Biochemist: The target is a pentapeptide repeat-containing protein from Microbacterium: MARSSTPLAPRISAPDLPATLDPATLRPRIEVIAALVEGLSGEVDASNAHLSESVLRDVDVARLDLSRSRLVDVDIQELRGVEINGRETRWQTVRVTGGRVATLDLSRSSLSGVEFRGLRVDYLTLAGCDAFDVLFVDCIIGSLDAPQAKLGRVAFEGCRVDDVDNRGWKIEHVDLRGLDAVRYLDMAGLRGATMGDQQVTALGRHFAAAVGVDVRD

The starting design is a 69-residue minibinder: DDDDDDDDDEIREARRRFAFEKMEDMLEKLLRALRQYLESGSIEGKEEFLSKLRKYSKEFREELEDLED

Co-folded model of the target and the binder:
């Protein structure tokens, strides 16, 4: 029984939303509950905000600044933008579904119970973040820049990434089987993660190099 | 380096902090929903409170596991 267990899956639940949402817009330090925010565009400053039990729909920004904001029970639908600044944010029970972002910056953030579904991101940074119970589904990521991240119960389903910067990872229950990655910067730093047989075979030369094995034709 | 024990402590501390923060938020929302039902007496308010109670009861048990680990 105990030895057959795989890494624990992320504990994900839908944001807890009230039946009625009131239209709102965003500004620095705003506090909103039960809001529907639609059609954010251009440059939007929502730094130091507190969003709860709310929906963001059809975001299409040049720049959205969420730095130092707190999102609790938030459903984000169709997130598009050139630059989304989520540095030093706290995300708890948040779902992001659909969209395309050039730069999504979540460095030094706290993520708890967060799901990213159907998102394309050219550059995603989780540098120095703490992430517990996070799931990525059907996401395409160019660069995943996550040095010094602390990760617990993190998984991927149907995802692709080109490069992962995993230097300094501190992890438990990280399941990489659903992440088709071209390379990891620190192969030895994957200690404690889970991969499938075919993944390990495909990355064999990288693992060999990490332990000093010289691979030649 | 040789600091494997410190690394384990750091991730455990972060996990526990997240658990306490999530429990606080759930308690505040549950209390708010209860108060709204007691003030309104409406069928909709009762159903909303019971739905939250069922959901958060399961989540409280999950967070307790993180705190007891």
């Amino acid at each position: 029984m105990a030895r057959s267990s795989t890494p624990l899956a992320p504990r994900i639940s839908a944001p807890d939303l009230p039946a009625t949402l009131d239209p709102a817009t965003l500004r620095p330090r705003i506090e909103v509950i039960a809001a529907l925010v639609e059609g954010l565009s251009g440059e939007v400053d929502a730094s130091n905000a507190h969003l709860s039990e709310s929906v963001l729909r059809d975001v299409d920004v040049a720049r959205l600044d969420l730095s130092r904001s707190r999102l609790v029970d938030v459903d984000i639908q169709e997130l598009r933008g050139v630059e989304i600044n989520g540095r030093e944010t706290r995300w708890q029970t948040v779902r992001v579904t659909g969209g395309r972002v050039a730069t999504l910056d979540l460095s030094r953030s706290s993520l708890s119970g967060v799901e990213f579904r159907g998102l394309r991101v050219d550059y995603l940074t989780l540098a120095g973040c703490d992430a517990f119970d996070v799931l990525f589904v059907d996401c395409i990521i160019g660069s995943l820049d996550a040095p010094q991240a602390k990760l617990g119960r993190v998984a991927f389903e149907g995802c692709r990434v080109d490069d992962v910067d995993n230097r300094g990872w501190k992890i438990e229950h990280v399941d990489l089987r659903g992440l088709d990655a071209v390379r990891y910067l620190d192969m030895a730093g994957l200690r404690g993660a889970t991969m499938g047989d075919q993944q390990v075979t495909a990355l064999g030369r990288h693992f060999a190099a990490a332990v000093g094995v010289d691979v030649r034709d | 380096d040789d600091d494997d024990d410190d690394d384990d402590d750091e991730i455990r501390e972060a996990r526990r902090r997240f658990a306490f923060e999530k429990m606080e938020d759930m308690l505040e929302k549950l209390l708010r929903a209860l108060r709204q039902y007691l003030e309104s007496g409406s069928i909709e308010g009762k159903e909303e409170f019971l739905s939250k109670l069922r959901k958060y009861s399961k989540e409280f048990r999950e967070e307790l596991e993180d705190l007891e680990d």

How does it sit?

Structural biologist: Binder helix 1 lies across the target's strands, from Lys170 past Phe132 to Glu53. Helix 2 meets the target's loops around Arg11 and Asp16. All structures and effects on binding here come from computation, not laboratory measurement.

Biochemist: The first trial makes p.Lys22Trp, p.Lys29Arg and p.Lys52His in the binder. These lysines touch, respectively, target Gln92, Glu53 and Asp73, and Asp16. What happens to the favourability of binding?

Structural biologist: It is predicted to fall sharply. The binder can't be placed reliably, so contacts offer no explanation. The start remains the running best.

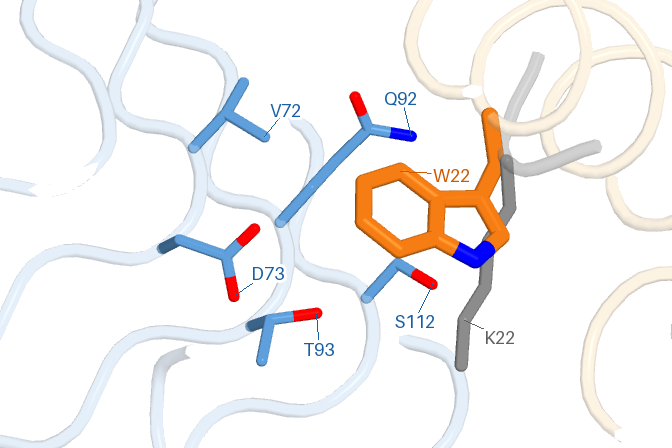
The p.Lys22Trp swap near target Gln92 and Ser112, with the old side chain gray, the new one orange and target residues blue. Only one of the repeated predictions is pictured each time, with dashes for its possible hydrogen bonds; only those that persist from model to model count as bonds in the text.

Biochemist: Next come p.Glu21Pro, p.Lys52Val and p.Lys55His. The old residues bind target Arg90, Asp16 and the Ala14 backbone, respectively. Where does this rank against the running best?

Structural biologist: Far below, by prediction. Pro21 trades a salt bridge to Arg90 for a backbone hydrogen bond, while Val52 and His55 find no lasting partner. Proline may distort helix 1, and helix 2 probably loses its grip on the loop.

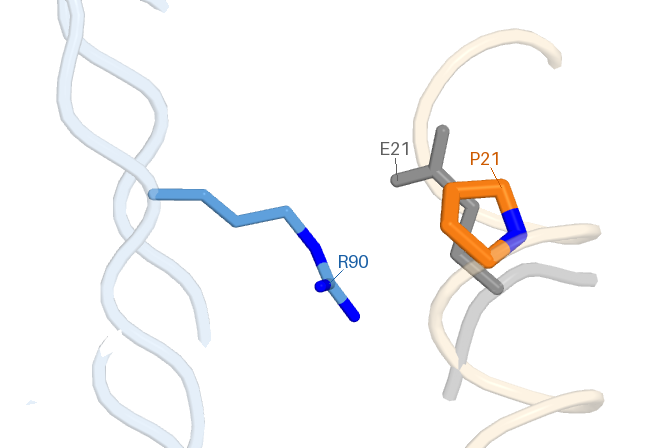
The p.Glu21Pro swap beside target Arg90.

Biochemist: Take p.Glu10Leu and p.Asp66Glu. Glu10 forms a salt bridge with target Lys170, and Asp66 with target Arg11 and Arg153. Beneficial, detrimental or neutral?

Structural biologist: Detrimental in the model. Glu66 keeps its bridges, while Leu10 only rests against target Lys150 and Lys170. Removing an acid from this basic patch is the likelier cost.

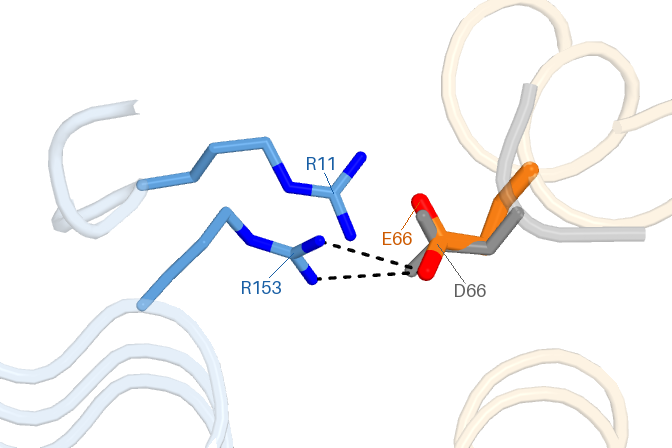
The p.Asp66Glu swap with target Arg11 and Arg153.

Biochemist: Now p.Phe18Ile, p.Asp25Glu and p.Glu62Asn. Phe18 covers target Ser110 through Ser112, Asp130 and Phe132. Asp25 hydrogen-bonds to target Gln92, and Glu62 meets target Arg11. Any binding benefit?

Structural biologist: Yes, a predicted benefit, and this becomes the running best. Ile18 covers a smaller patch, still including Phe132, and Asn62 keeps the Arg11 contact. Glu25 reaches target Arg70 and Arg90 with salt bridges. That extra reach plausibly helps, though no swap is isolated.

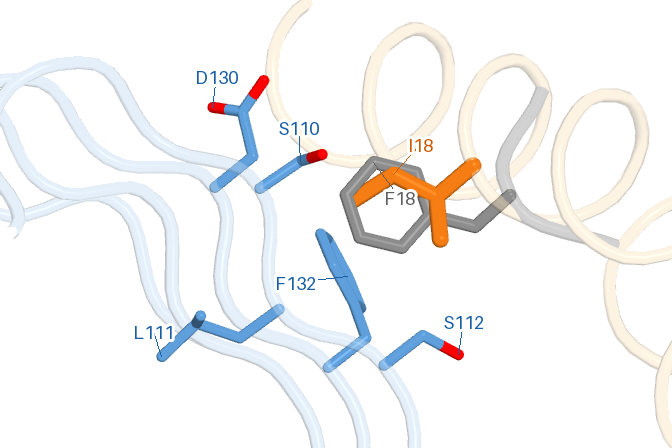
The p.Phe18Ile swap among target Ser110, Ser112, Asp130 and Phe132.

Biochemist: How do p.Asp7Asn, p.Lys22Leu and p.Lys55Pro alter the interaction? Asp7 touches target Lys170, Lys22 touches target Gln92, and Lys55 meets the target's Ala14 backbone and Asp16.

Structural biologist: The modelled interaction is greatly diminished. Asn7 and Leu22 stay against their partners, but Pro55 lets go of the loop. Proline lacks the amide hydrogen a helix needs, making it my main suspect.

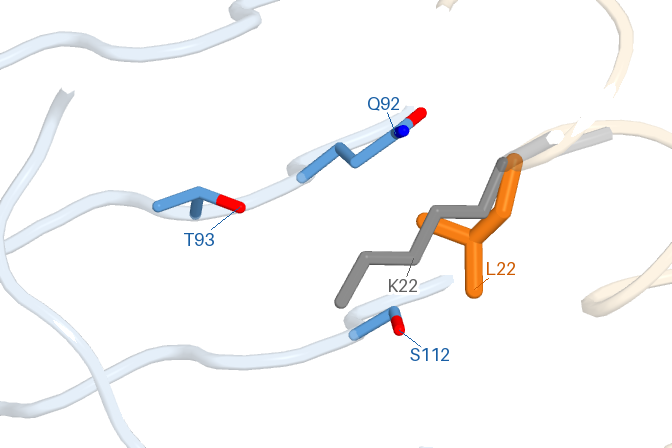
The p.Lys22Leu swap near target Gln92 and Ser112.

Biochemist: Consider p.Asp4Tyr, p.Arg15Trp and p.Lys29Tyr. Asp4 has no regular partner, Arg15 lies on target Phe132 and pairs with Glu172, and Lys29 bridges target Glu53 and Asp73. Stronger or weaker?

Structural biologist: Much weaker, as predicted. Tyr4 grazes target Arg191, Trp15 lies against target Phe132, Gly152 and Arg153, and Tyr29 hydrogen-bonds to target His50 and Ser52. These contacts apparently don't repay the lost charge pairs, and helix 2 also loses hydrogen bonds.

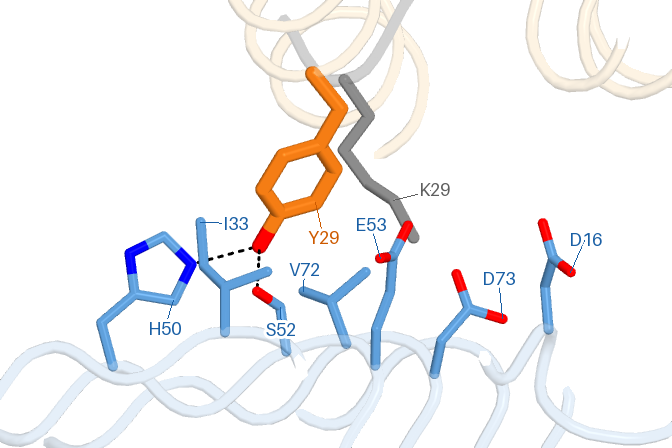
The p.Lys29Tyr swap near target His50, Ser52, Glu53 and Asp73.

Biochemist: What about p.Asp7Asn with p.Asn62Leu, where the old residues touch target Lys170 and Arg11? Does binding become more or less favourable?

Structural biologist: It is essentially unaffected in the prediction, so the running best stands. Both contacts persist. The hydrogen bond at binder position 62 involves the backbone, which may explain the tolerance for leucine.

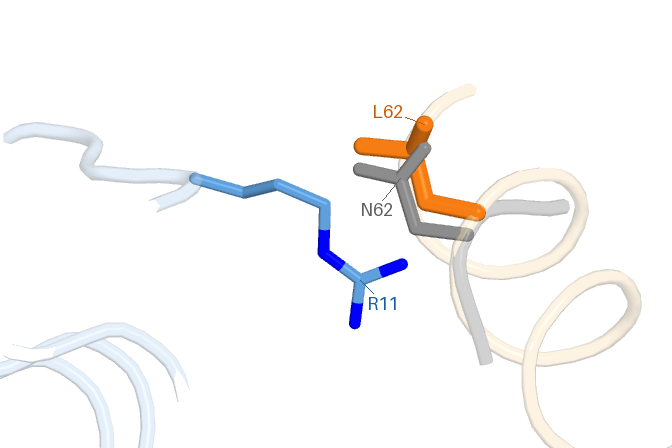
The p.Asn62Leu swap beside target Arg11.

Biochemist: Then p.Glu25Asn and p.Glu63Ala remove the acids paired with target Arg70 and Arg90, and with target Arg11. How does that rank?

Structural biologist: About level with the running best, by prediction, and it isn't adopted. Asn25 hydrogen-bonds to target Gln92, and Ala63 has no partner. Binder Glu65 picks up Arg11 and binder Lys55 pairs with target Asp16, perhaps compensating. Glu25's bridges appear replaceable.

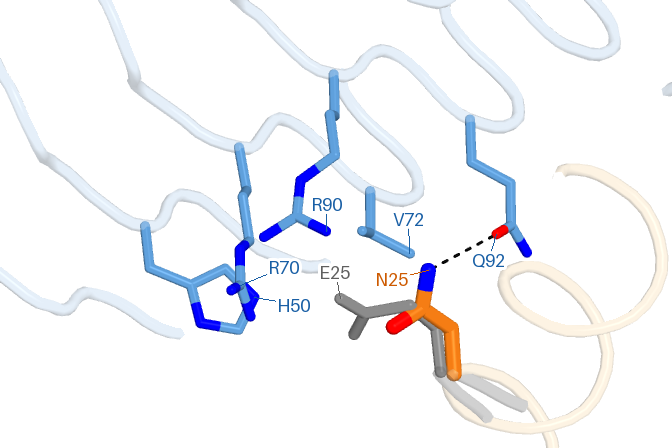
The p.Glu25Asn swap near target Arg70, Arg90 and Gln92.

Biochemist: Which label fits p.Ala14Ile, p.Lys52Leu and p.Asn62Gln? Binder Ala14 sits against target Asp130 and Phe132, Lys52 bridges target Asp16 and Glu53, and Asn62 meets target Arg11.

Structural biologist: Computed to be detrimental. Ile14 extends to target Lys150, Leu52 merely brushes Asp16, and Gln62 loses the backbone hydrogen bond. Lost salt bridges could explain it, as could crowding, since binder Ile18 leaves Asp130.

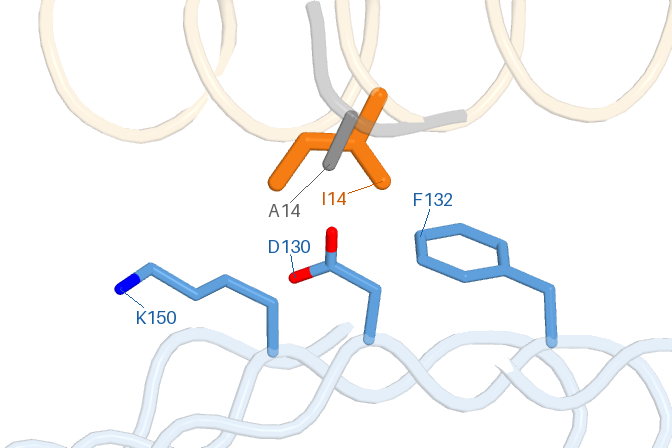
The p.Ala14Ile swap with target Asp130, Phe132 and Lys150.

Biochemist: Any benefit from p.Asp1Asn and p.Glu59Arg? Asp1 has no regular partner, and Glu59 hydrogen-bonds to target Ser13.

Structural biologist: Yes, a predicted gain, making this the running best. Asn1 stays free. Arg59 hydrogen-bonds to the target's Ala14 backbone, pairs with Asp73 and rests on Thr93. A long cation linking these loops is the probable reason, though it isn't tried alone.

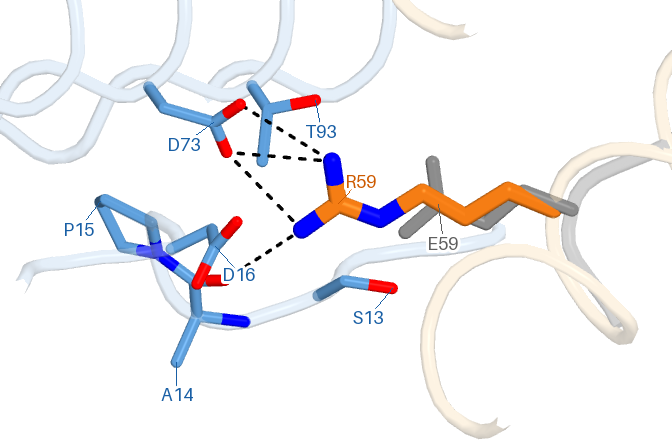
The p.Glu59Arg swap near target Ser13, Ala14, Asp73 and Thr93.

Biochemist: Next are p.Arg15Lys, p.Gln36Ala and p.Glu48Tyr. Only Arg15 has steady partners, target Phe132 and Glu172. How does the interaction change?

Structural biologist: The modelled interaction is about unaltered, so nothing carries forward. Lys15 keeps both partners, though it nears the like charge of target Arg153. Ala36 makes no contact and Tyr48 skims target Glu53. Either long cation seems to serve.

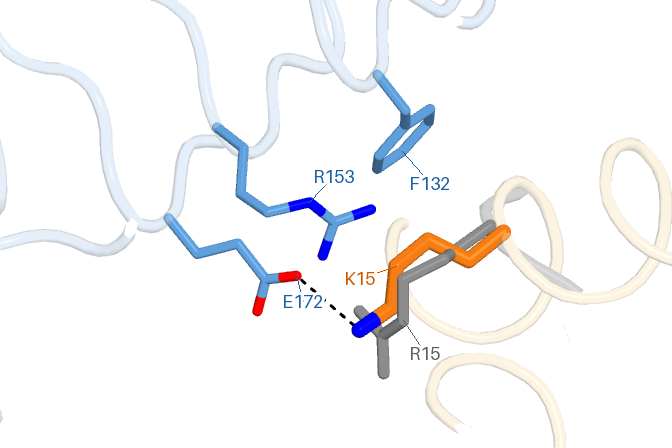
The p.Arg15Lys swap with target Phe132, Arg153 and Glu172.

Biochemist: Suppose p.Arg15Ala and p.Glu25Phe, replacing the partners of target Glu172 and of target Arg70 and Arg90. A stronger or weaker binder?

Structural biologist: Weaker, the model says. Ala15 still touches target Phe132, and Phe25 lies against target Arg70, Val72 and Gln92, but their salt bridges are gone. Binder Glu21 also loses Arg90. Those combined losses probably outweigh the packing.

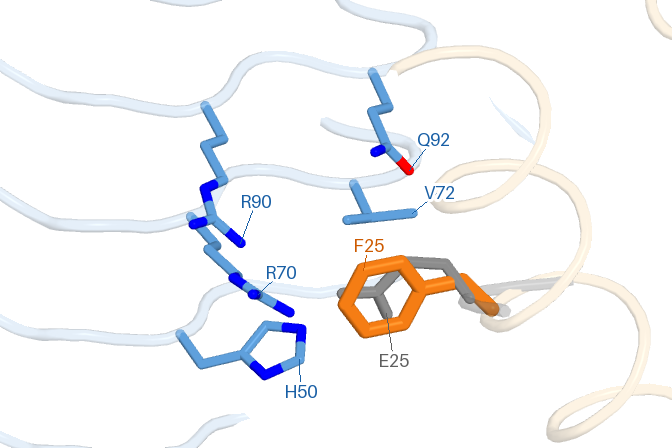
The p.Glu25Phe swap near target Arg70, Val72, Arg90 and Gln92.

Biochemist: Now p.Ala14Ile joins p.Glu25Leu. Again, binder Ala14 touches target Asp130 and Phe132, while Glu25 bridges the arginines. What happens to favourability?

Structural biologist: It drops steeply in the prediction. Ile14 reaches target Lys150, and Leu25 touches target Arg70 and Val72 without polar bonds. Binder Ile18 loses target Ser110 and Asp130, suggesting that added bulk at position 14 displaces the helix, though Leu25 may share the blame.

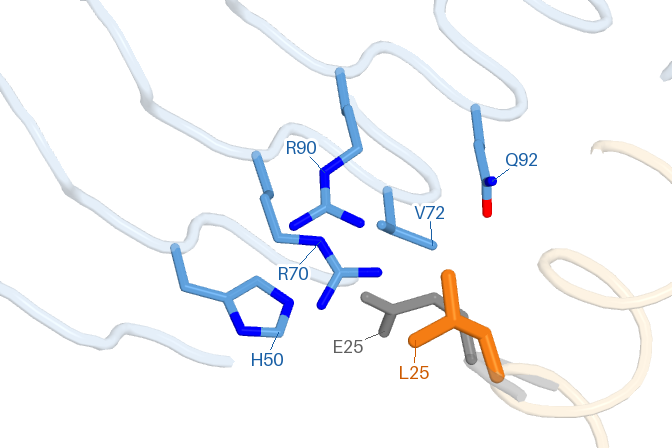
The p.Glu25Leu swap near target Arg70, Val72 and Arg90.

Biochemist: Where would p.Ile11Val, p.Lys22Met and p.Glu65Lys rank? Binder Ile11 touches target Phe132, Ile171 and Glu172, Lys22 meets target Gln92 and Ser112, and Glu65 pairs with target Arg11.

Structural biologist: Predicted roughly level with the running best, which stays. Val11 keeps Phe132 and Glu172, and Met22 lies against Gln92 and Ser112. Lys65 hardly reaches Arg11, but binder Glu63 takes over the bridge, probably cushioning the charge reversal.

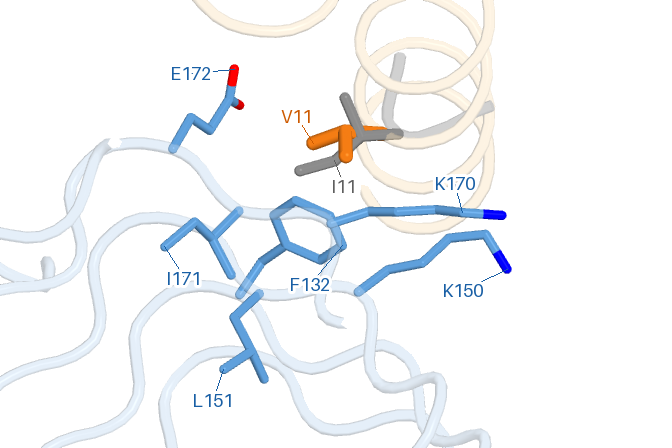
The p.Ile11Val swap near target Phe132, Lys170, Ile171 and Glu172.

Biochemist: How would you label p.Glu21Val with p.Glu25Gln? Both glutamates pair with target Arg90, and Glu25 also with Arg70.

Structural biologist: Detrimental, as computed. Val21 only leans on Arg90, and Gln25 on target Gln92. Since Asn25 is tolerated with Glu21 present, leaving these arginines without either acid is a plausible cause.

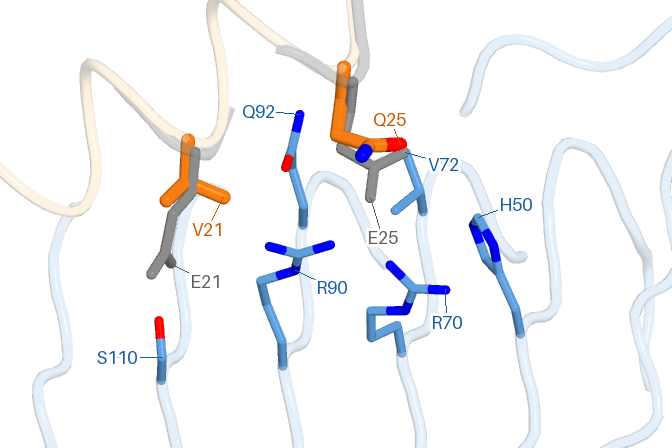
The p.Glu21Val and p.Glu25Gln swaps near target Arg70, Arg90 and Gln92.

Biochemist: Any benefit from p.Arg17Asn and p.Glu65Asp? Arg17 pairs with target Asp130, and Glu65 with target Arg11.

Structural biologist: No predicted benefit and no real harm. Asn17 loses its partner and Asp65 scarcely meets Arg11, but binder Glu63 steps in again. The Asp130 bridge looks dispensable.

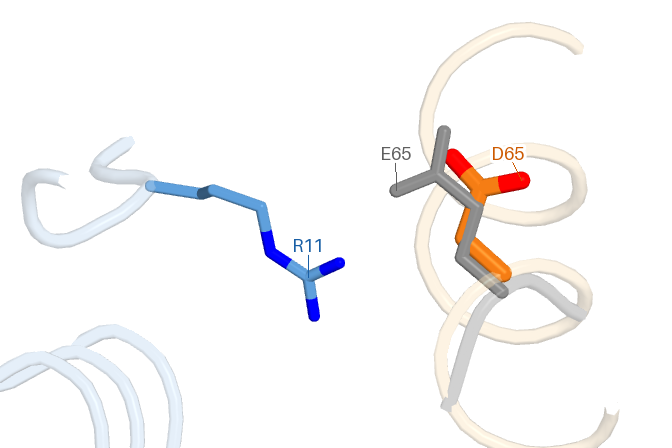
The p.Glu65Asp swap beside target Arg11.

Biochemist: Which design comes out best overall?

Structural biologist: The one carrying p.Asp1Asn, p.Phe18Ile, p.Asp25Glu, p.Glu59Arg and p.Glu62Asn. It has a confident modelled interface and is predicted to bind far better than the start: NDDDDDDDDEIREARRRIAFEKMEEMLEKLLRALRQYLESGSIEGKEEFLSKLRKYSKRFRNELEDLED

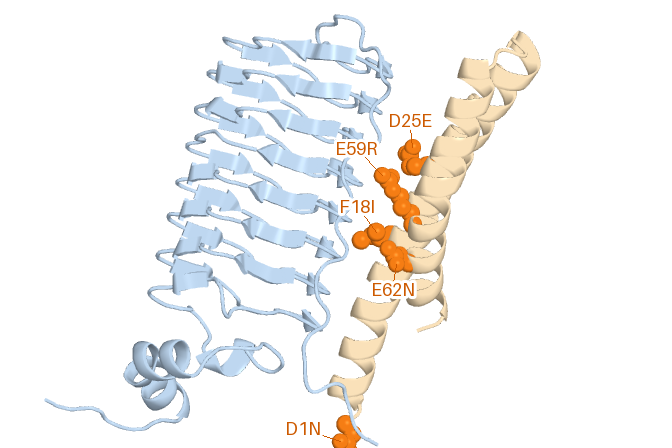
The final complex, with the target pale blue, the binder pale orange and side chains that differ from the start as orange spheres.

Biochemist: So what does this target want?

Structural biologist: The predictions favor compact nonpolar side chains around target Phe132: isoleucine or valine at binder position 11, alanine at 14 and isoleucine at 18. Around them, they favor matched charges. That means binder acids at 10 for target Lys170, at 21 and 25 for Arg90 and Arg70, and at 66 for Arg11 and Arg153, although asparagine can serve at 25. It also means a binder cation at 15 for target Glu172, lysines at 29, 52 and 55 for the acidic patch of Asp16, Glu53 and Asp73, and arginine at 59 for Asp73.

Binder positions 7, 17, 62, 63 and 65 look more forgiving. The predictions argue against helical prolines, extra bulk at 14, and trading the favored charges for hydrophobic groups. Because every trial combines swaps, each single-position preference remains an inference.